Fitting a nanobody to a head-tail adaptor protein

This site on the head-tail adaptor protein poses a mixed chemical problem. Its strands and loops set greasy side chains among acidic and basic ones, and a binder must cover the former while compensating the latter for any water it displaces. Every structure and binding effect here comes from computation rather than measurement.

The target sequence is MRVLEFSVMGQQIEKRGDFSGLVAGSEQYMTAKFYFDREWAGKVKVAEFRRIDSKIAECFSEKITGNCCIVRTEVLHGKKWYVNVVGLGKDGMKLSTNRVEVKQEE

The starting nanobody is QVQLVESGGGMVQPGGSLRLSCAASGFTIGSYRMSWVRRAPGKGPEWVSYIYSGSEITIYADSVKGRFTISRDNAKNTLYLQMNSLKPEDTALYYCARHEQSHDYEEDYWGQGTQVTVSS

Computed backbone of the complex, before any changes:
């Protein structure tokens, strides 16, 4: 099992630590761990996974609990996938990040 | 050619139930974050519920938790809002919304709404 780490500060998500050696098409179970700043405190947090960087791309969501979620297996077949985080606070205040790219070897 | 068409509104007594439908065309409903939003007379828009793309993740405003259920049927490309234990304060024009799936901004698409009236 592998843990992939991300820093989330305001509307910015970026990779944190080591992302080398990921292999496309493996059945490897992976966990995403997120390090949120205070702006995200109290929000319901959801990770959105995509195979391609496109507004129309199929998106697979996973609820972030304990700052962690699984990486949706639907995106693990390709050479790369994308993740962003969205948050919903009280009164409907929304916060969202860019998409960050994760590359995988064939 | 994104279209959202709400239906199922009407008049109902307090304590009653209604099921709203939102028929979507021009896109696959399961691939997008979808929501119900309502606008009561003299008030601005109030979010009611969200359902997240490619998942069964749902969230609710505190005012409707335990009474309302958002769901979708991907085969019919339709979003639903089951509304139980309706109260006069639930009287509003209810909108279905599609939310943009990305990055630094959101682009929302809205239907024309369906009226729900809970008369005491």
């Amino acid at each position: 099992m592998r843990v992939l780490e991300f820093s989330v500060m305001g509307q910015q998500i970026e990779k944190r630590g080591d992302f080398s050696g990921l292999v496309a098409g493996s059945e490897q179970y992976m966990t995403a761990k997120f390090y949120f700043d205070r702006e995200w405190a109290g929000k319901v947090k959801v990770a959105e996974f995509r195979r391609i960087d496109s507004k129309i791309a199929e998106c697979f969501s996973e609820k972030i609990t304990g700052n962690c979620c699984i990486v949706r297996t639907e995106v693990l077949h390709g050479k790369k996938w994308y993740v962003n985080v969205v948050g919903l606070g009280k009164d409907g205040m929304k916060l969202s990040t860019n998409r960050v790219e994760v590359k995988q070897e064939e | 050619q994104v279209q959202l068409v709400e239906s199922g509104g009407g008049m109902v007594q307090p304590g009653g139930s209604l099921r709203l439908s939102c028929a979507a065309s021009g896109f696959t409903i399961g691939s997008y974050r979808m929501s119900w939003v309502r606008r009561a007379p003299g008030k601005g828009p109030e979010w009611v519920s969200y359902i997240y793309s490619g998942s069964e993740i749902t969230i609710y405003a505190d005012s409707v938790k335990g009474r309302f259920t958002i769901s979708r049927d991907n085969a019919k490309n339709t979003l639903y809002l089951q509304m139980n234990s309706l109260k006069p304060e639930d009287t509003a024009l209810y909108y279905c919304a599609r939310h943009e799936q990305s990055h630094d901004y959101e682009e929302d698409y809205w239907g024309q709404g369906t009226q729900v009236t809970v008369s005491s």

Numbering runs sequentially along each chain, without an antibody numbering scheme. Each trial mutates the best binder so far, called the reference, and mutations carry forward only if the variant improves on it.

Trial 1. Y52H changes a tyrosine in CDR2, the second binding loop, that rests on target V46 and V86. Would swapping the reference for this variant be expected to improve our hit?

Result: No, a large predicted setback. The variant cannot be placed on the target with confidence. Histidine is smaller and more polar, and probably covers the valines poorly.

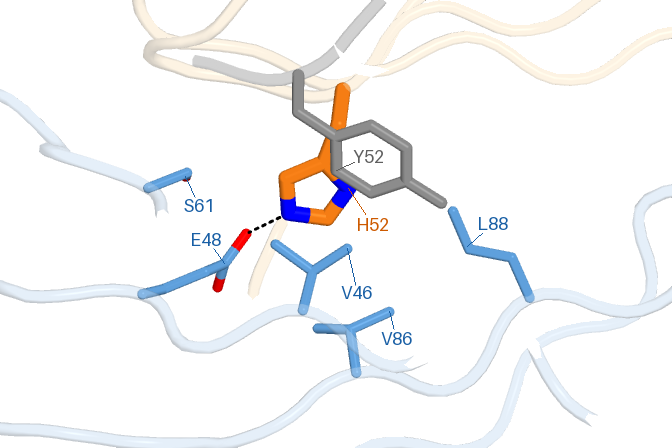
Y52H with target V46, V86 and L88, showing the old side chain in gray, the new one in orange and target residues in blue. Only one of the repeated predictions is pictured each time, with dashes for its possible hydrogen bonds; the text goes by what most predictions agree on, which may be fewer bonds.

Trial 2. S53A alters a CDR2 serine that lies against target C59 and hydrogen-bonds to target S61 through both backbone and side chain. In which direction does predicted affinity shift?

Result: Upward, and S53A joins the reference. Alanine keeps the packing and the backbone bonds. The lost hydroxyl may have cost more to strip of water than its bond repaid.

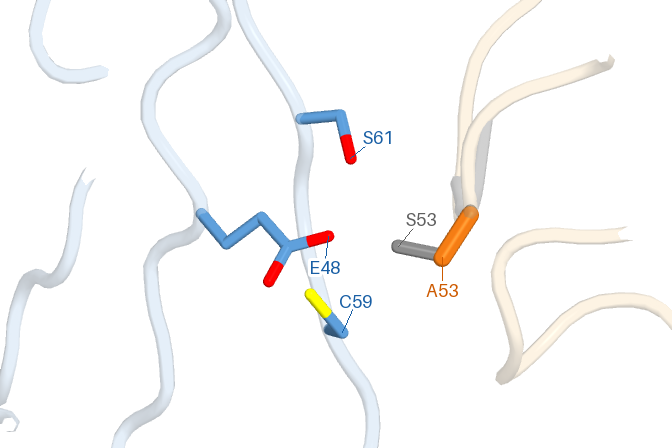
S53A with target E48, C59 and S61.

Trial 3. Y52F removes the hydroxyl from a ring that now leans on target V46. Is the prediction a gain, a loss or a wash?

Result: A gain, so Y52F is carried forward. Phenylalanine contacts target V46, E48, V86 and L88. A wholly nonpolar ring seems to suit this largely greasy patch better than tyrosine or histidine.

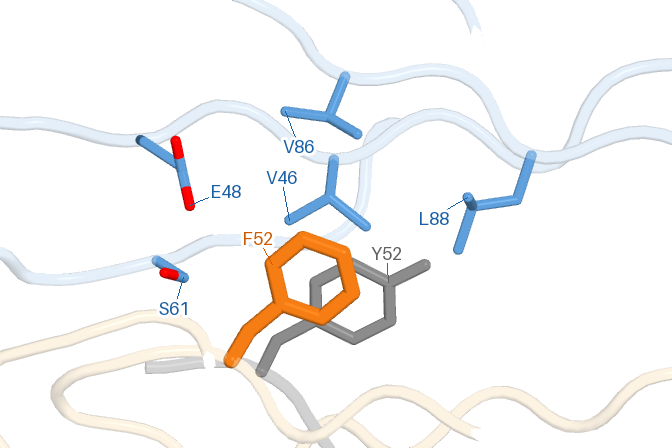
Y52F with target V46, E48, V86 and L88.

Trial 4. A53I, G54I and H103S come together. Binder A53 and G54 pair with the backbone of target S61 and C59, while H103 in CDR3 grazes target N98 and R99. Is this set expected to undermine what the reference does well?

Result: Yes, it undermines it severely. Both isoleucines touch target C59, but the backbone pairing disappears. Their bulk probably pries CDR2 from the strand, outweighing a new backbone bond from binder S103 to target R99, though no mutation is isolated.

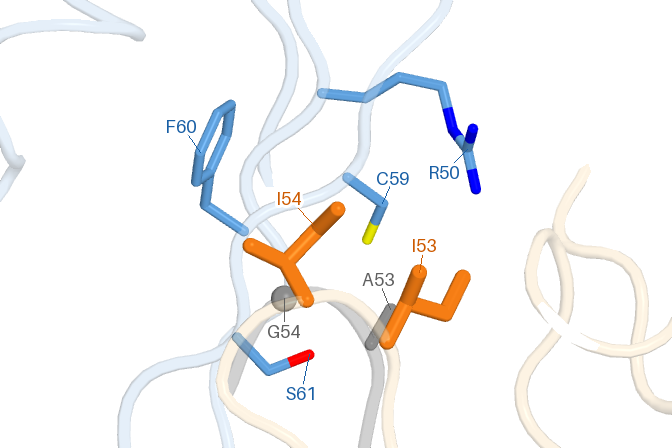
A53I and G54I with target C59, F60 and S61.

Trial 5. H103E puts an acid where histidine only brushes target N98 and R99. By your best estimate, does it strengthen, weaken or preserve binding?

Result: Preserves it, by this prediction, and the reference stands. Glutamate makes the same glancing contact, apparently too loose to profit from the arginine's charge.

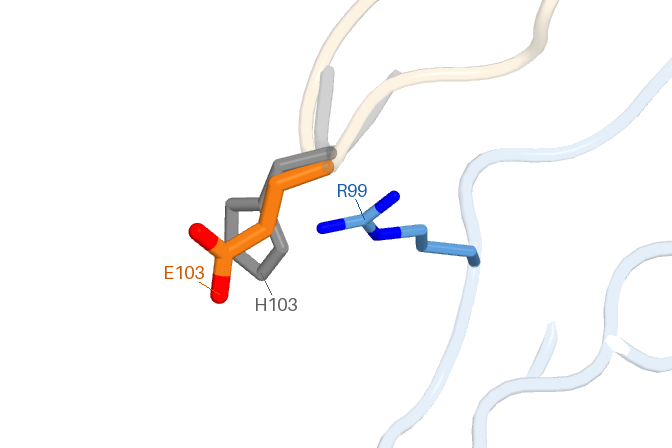
H103E with target R99.

Trial 6. This variant carries S55G, Q101K and E106D. Binder S55 sits against target S61, binder Q101 hydrogen-bonds to target S96, T97 and R99, and binder E106 forms a salt bridge with target K94. Would it be predicted to bind better or worse than the reference?

Result: Far worse. Glycine has no lasting contact, lysine keeps only its backbone hydrogen bond and some packing, and the shorter aspartate trades the salt bridge for a bond to target S96. CDR2 also loses backbone bonds. Any of these losses could contribute.

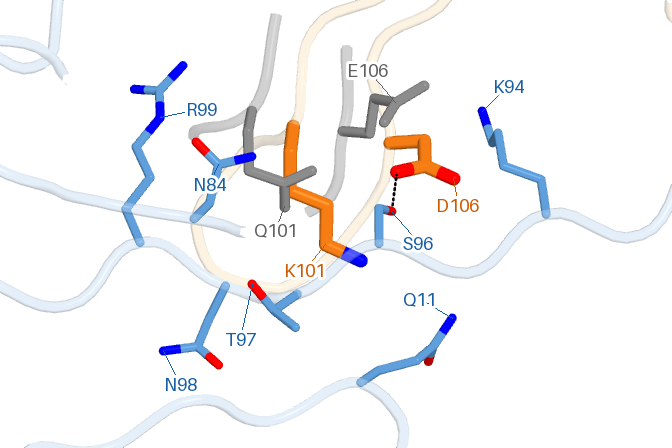
Q101K and E106D with target K94, S96, T97 and R99.

Trial 7. S102G removes a CDR3 side chain at a position that skims target R99. Would adopting this variant improve our hit in the model?

Result: No, it is a lateral change and is not kept. Glycine skims the same arginine, suggesting that the serine side chain adds little.

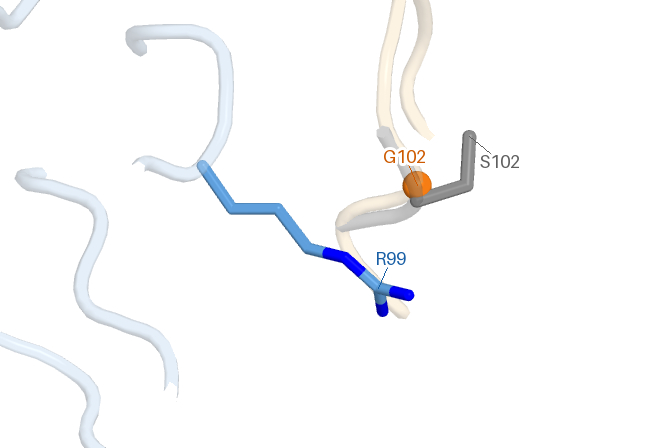
S102G with target R99.

Trial 8. S55Y puts a large ring in place of the serine lying against target S61. Which way is affinity expected to move?

Result: Downward; predicted affinity drops. Tyrosine reaches target F60 and R72 and hydrogen-bonds to target E74. However, binder A53 loses its backbone pairing with target S61, and binder G54 its bond to target R72. The new contacts seem to come at the price of unseating the loop.

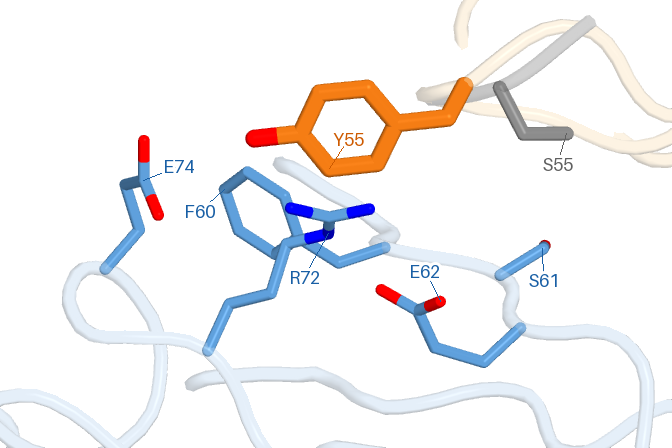
S55Y with target F60, S61, R72 and E74.

Trial 9. Y50T shrinks a CDR2 residue that presses on target L88. As a quick check, is that a predicted gain, loss or wash?

Result: A large loss. Threonine still touches the leucine, while binder F52 loses contact with target E48. The contacts hardly explain so large a drop, though the ring may cover more surface or brace its neighbours.

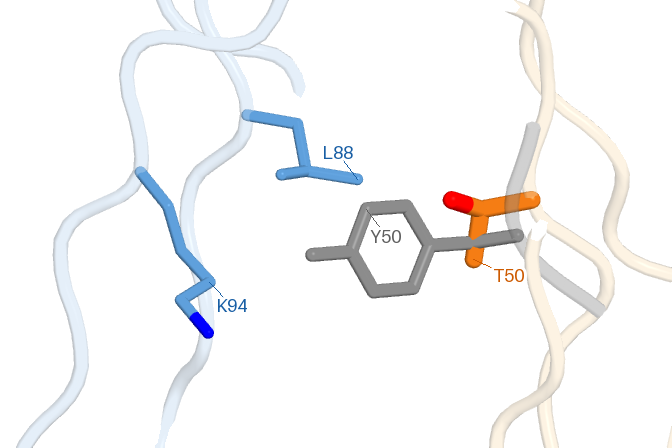
Y50T with target L88 and K94.

Trial 10. R33G, Y50F and I57R are combined. Binder R33 in CDR1 forms a salt bridge with target E48, binder Y50 meets target L88, and binder I57 lies across target V46, S61, E62 and K63. Does the combination undermine the reference's modelled fit?

Result: Yes, badly, and no reliable placement emerges. Removing the salt bridge and bringing arginine near target K63 are both plausible causes. Y50F cannot be judged separately.

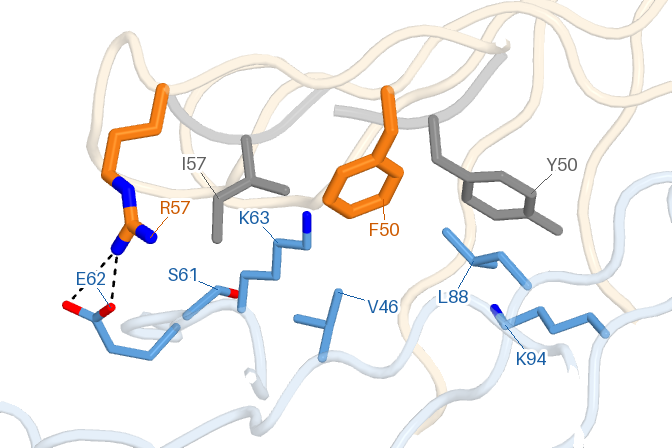
I57R and Y50F with target V46, K63 and L88.

Trial 11. R33T alone replaces the arginine, which pairs with target E48 but also sits near the positive target K94. Would you estimate that binding is strengthened, weakened or preserved?

Result: Greatly weakened, by this prediction. Threonine hydrogen-bonds to target E48 but cannot balance its charge. The salt bridge appears to be worth much more than relief from the nearby lysine.

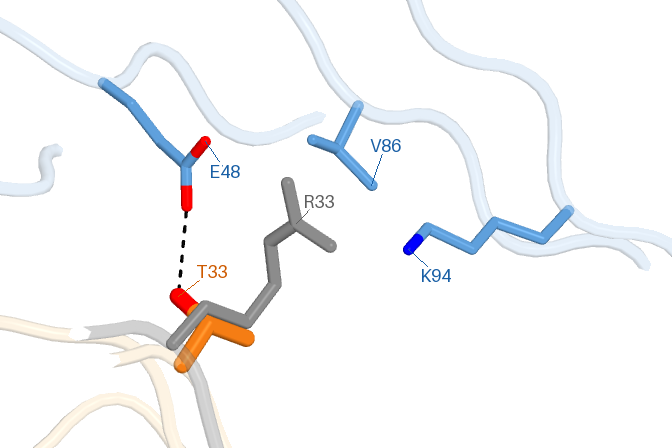
R33T with target E48, V86 and K94.

Trial 12. S102D adds a negative charge where serine scarcely meets target R99. Is this variant expected to bind better or worse than the reference?

Result: Worse. Aspartate only grazes target K55 and R99, while binder F52 and Q101 lose packing against target E48 and T97 respectively. A salt bridge appears between binder E107 and target K55, so CDR3 may be shifting at a cost to the wider fit.

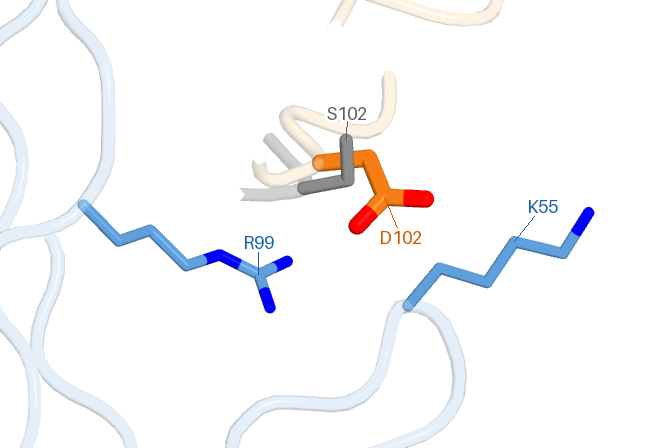
S102D with target K55 and R99.

Trial 13. S55L makes the serine beside target S61 larger and greasy. Would trading the reference for this variant be predicted to improve our hit?

Result: No, a setback. Leucine lies against target R72, but binder A53 and G54 lose the same backbone bonds as with tyrosine. The variant containing S55G loses them too, so serine may hold the loop in shape as well as fit the space.

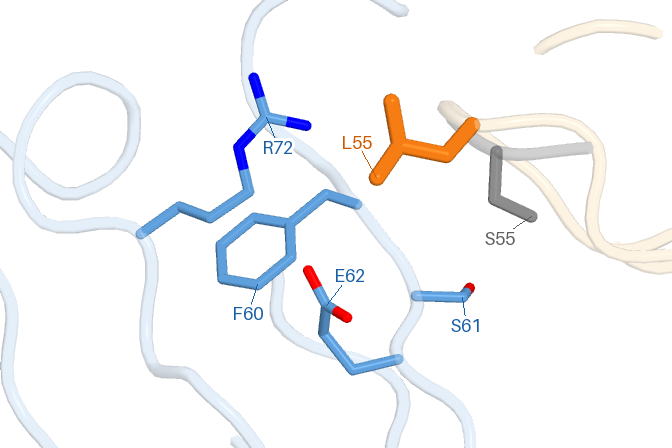
S55L with target F60, S61 and R72.

Trial 14. F52M, A53I and I57E all fall in CDR2. The phenylalanine covers target V46, V86 and L88, the alanine adjoins target C59 and S61, and the isoleucine spans target V46 and S61 to K63. In which direction does computed affinity go?

Result: Sharply downward. With no trustworthy model of the complex, the cause is uncertain. Losing the flat ring, crowding the strand and placing an acid near target E62 could each play a part.

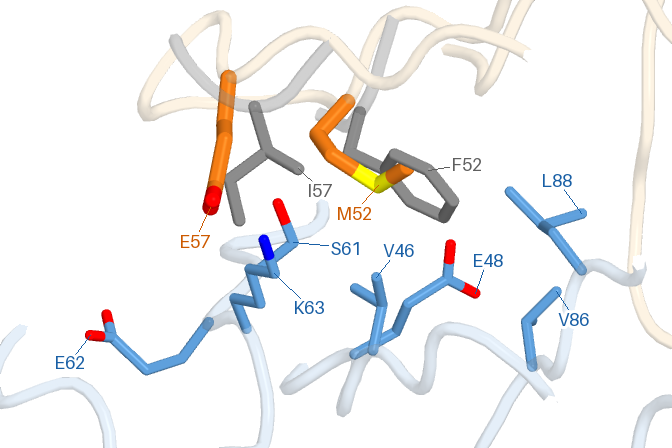
F52M and I57E with target V46, E62, K63, V86 and L88.

Trial 15. G54D adds a side chain to the glycine whose backbone bonds to target C59 and R72. Do you predict a gain, a loss or a wash?

Result: A predicted loss. Aspartate touches target F60 and forms a salt bridge with target R72, but it approaches the negative target E74 and gives up the backbone bond to C59. Isoleucine here also lacks that bond, suggesting that the pairing depends on glycine's size or flexibility.

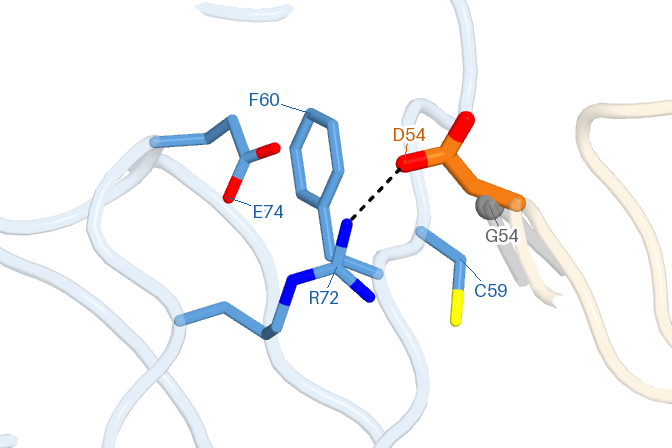
G54D with target C59, F60, R72 and E74.

Trial 16. Q101N shortens the glutamine that rests on target N84 and T97 and bonds to target S96, T97 and R99. Is it expected to undermine the reference?

Result: Yes, it undermines it. Asparagine keeps the backbone bond to target R99 but otherwise engages target R50, apparently a poor exchange for the contacts around N84 and T97.

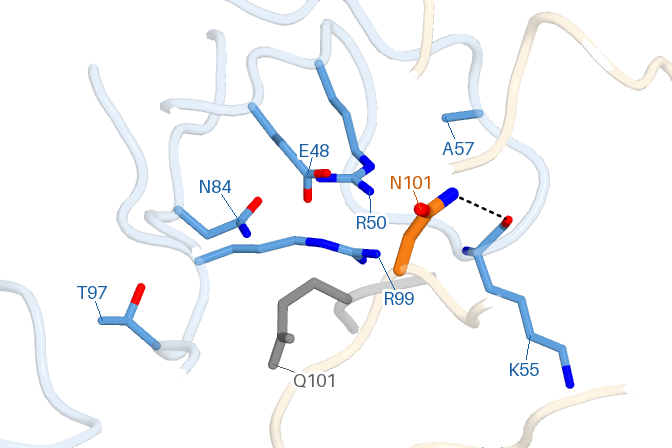
Q101N with target R50, N84, T97 and R99.

Trial 17. Q101S, S102T and H103E change that same glutamine, with its hold around target N84 and T97, and two neighbours that lightly touch target R99. What is your estimate: is binding strengthened, weakened or preserved?

Result: Strengthened, by this prediction, and all three mutations enter the reference. Serine hydrogen-bonds to target N84 and keeps the bonds to target T97 and R99. Threonine pairs backbones with R99, and glutamate lies against target Y82 despite the nearby target E101. CDR3 probably sits more snugly. H103E alone is neutral, but the gain cannot be assigned to any single mutation.

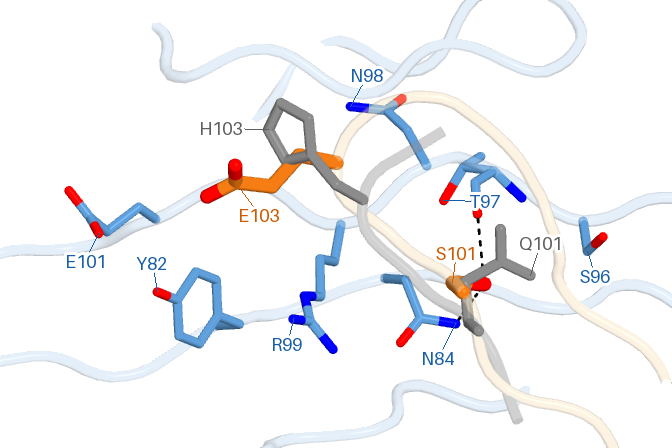
Q101S and H103E with target Y82, N84, T97, R99 and E101.

Trial 18. A53H, E100Q and S101H are made together. Binder A53 meets target C59 and S61, binder E100 forms salt bridges with target R50 and R99, and binder S101 bonds to target N84, T97 and R99. Would modelled binding be better or worse than the reference's?

Result: Far worse. Binder Q100 has no stable contact, and binder H101 loses the hydrogen bonds to target N84 and R99. Binder H53 adds contacts, but its neighbour G54 loses its backbone bonds. The missing salt bridges are a likely cause, although the effects cannot be separated.

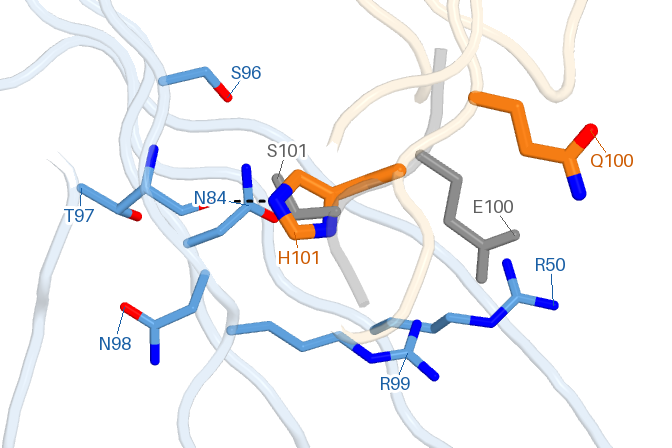
E100Q and S101H with target R50, N84, T97 and R99.

The best design overall comes from trial 17. It carries Y52F, S53A, Q101S, S102T and H103E, is predicted to bind far better than the start, and has a confidently modelled interface.

Its sequence is QVQLVESGGGMVQPGGSLRLSCAASGFTIGSYRMSWVRRAPGKGPEWVSYIFAGSEITIYADSVKGRFTISRDNAKNTLYLQMNSLKPEDTALYYCARHESTEDYEEDYWGQGTQVTVSS

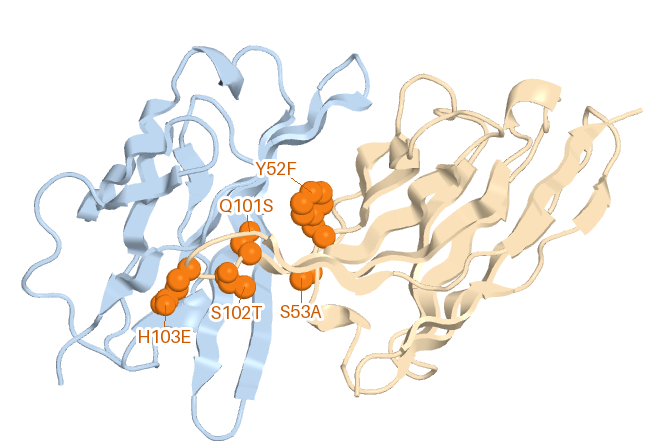
The whole final complex, with the target in pale blue, the binder in pale orange and the side chains that differ from the start as orange spheres.

The predictions favor a binder that covers target V44, V46, V86 and L88 with aromatic and branched nonpolar side chains: W47, Y50, F52, I57 and I59. Phenylalanine does best among the residues tried at binder position 52, and position 50 appears to need a large side chain. Beside this patch they favor small residues, binder A53, G54 and S55, which let CDR2 pair with the backbone of target C59 and S61.

They also favor matched charges, most clearly binder R33 against target E48. Binder E100 against target R50 and R99, and binder E106 against target K94, look useful too, though these are tested only in combinations. In CDR3, S101, T102 and E103 are favored as a set, along target Y82, N84 and T97 to R99. The changes to avoid, by these predictions, are histidine at binder position 52, bulk at 53 to 55, aspartate at 102, and new side-chain contacts bought at the expense of the backbone pairing or these salt bridges.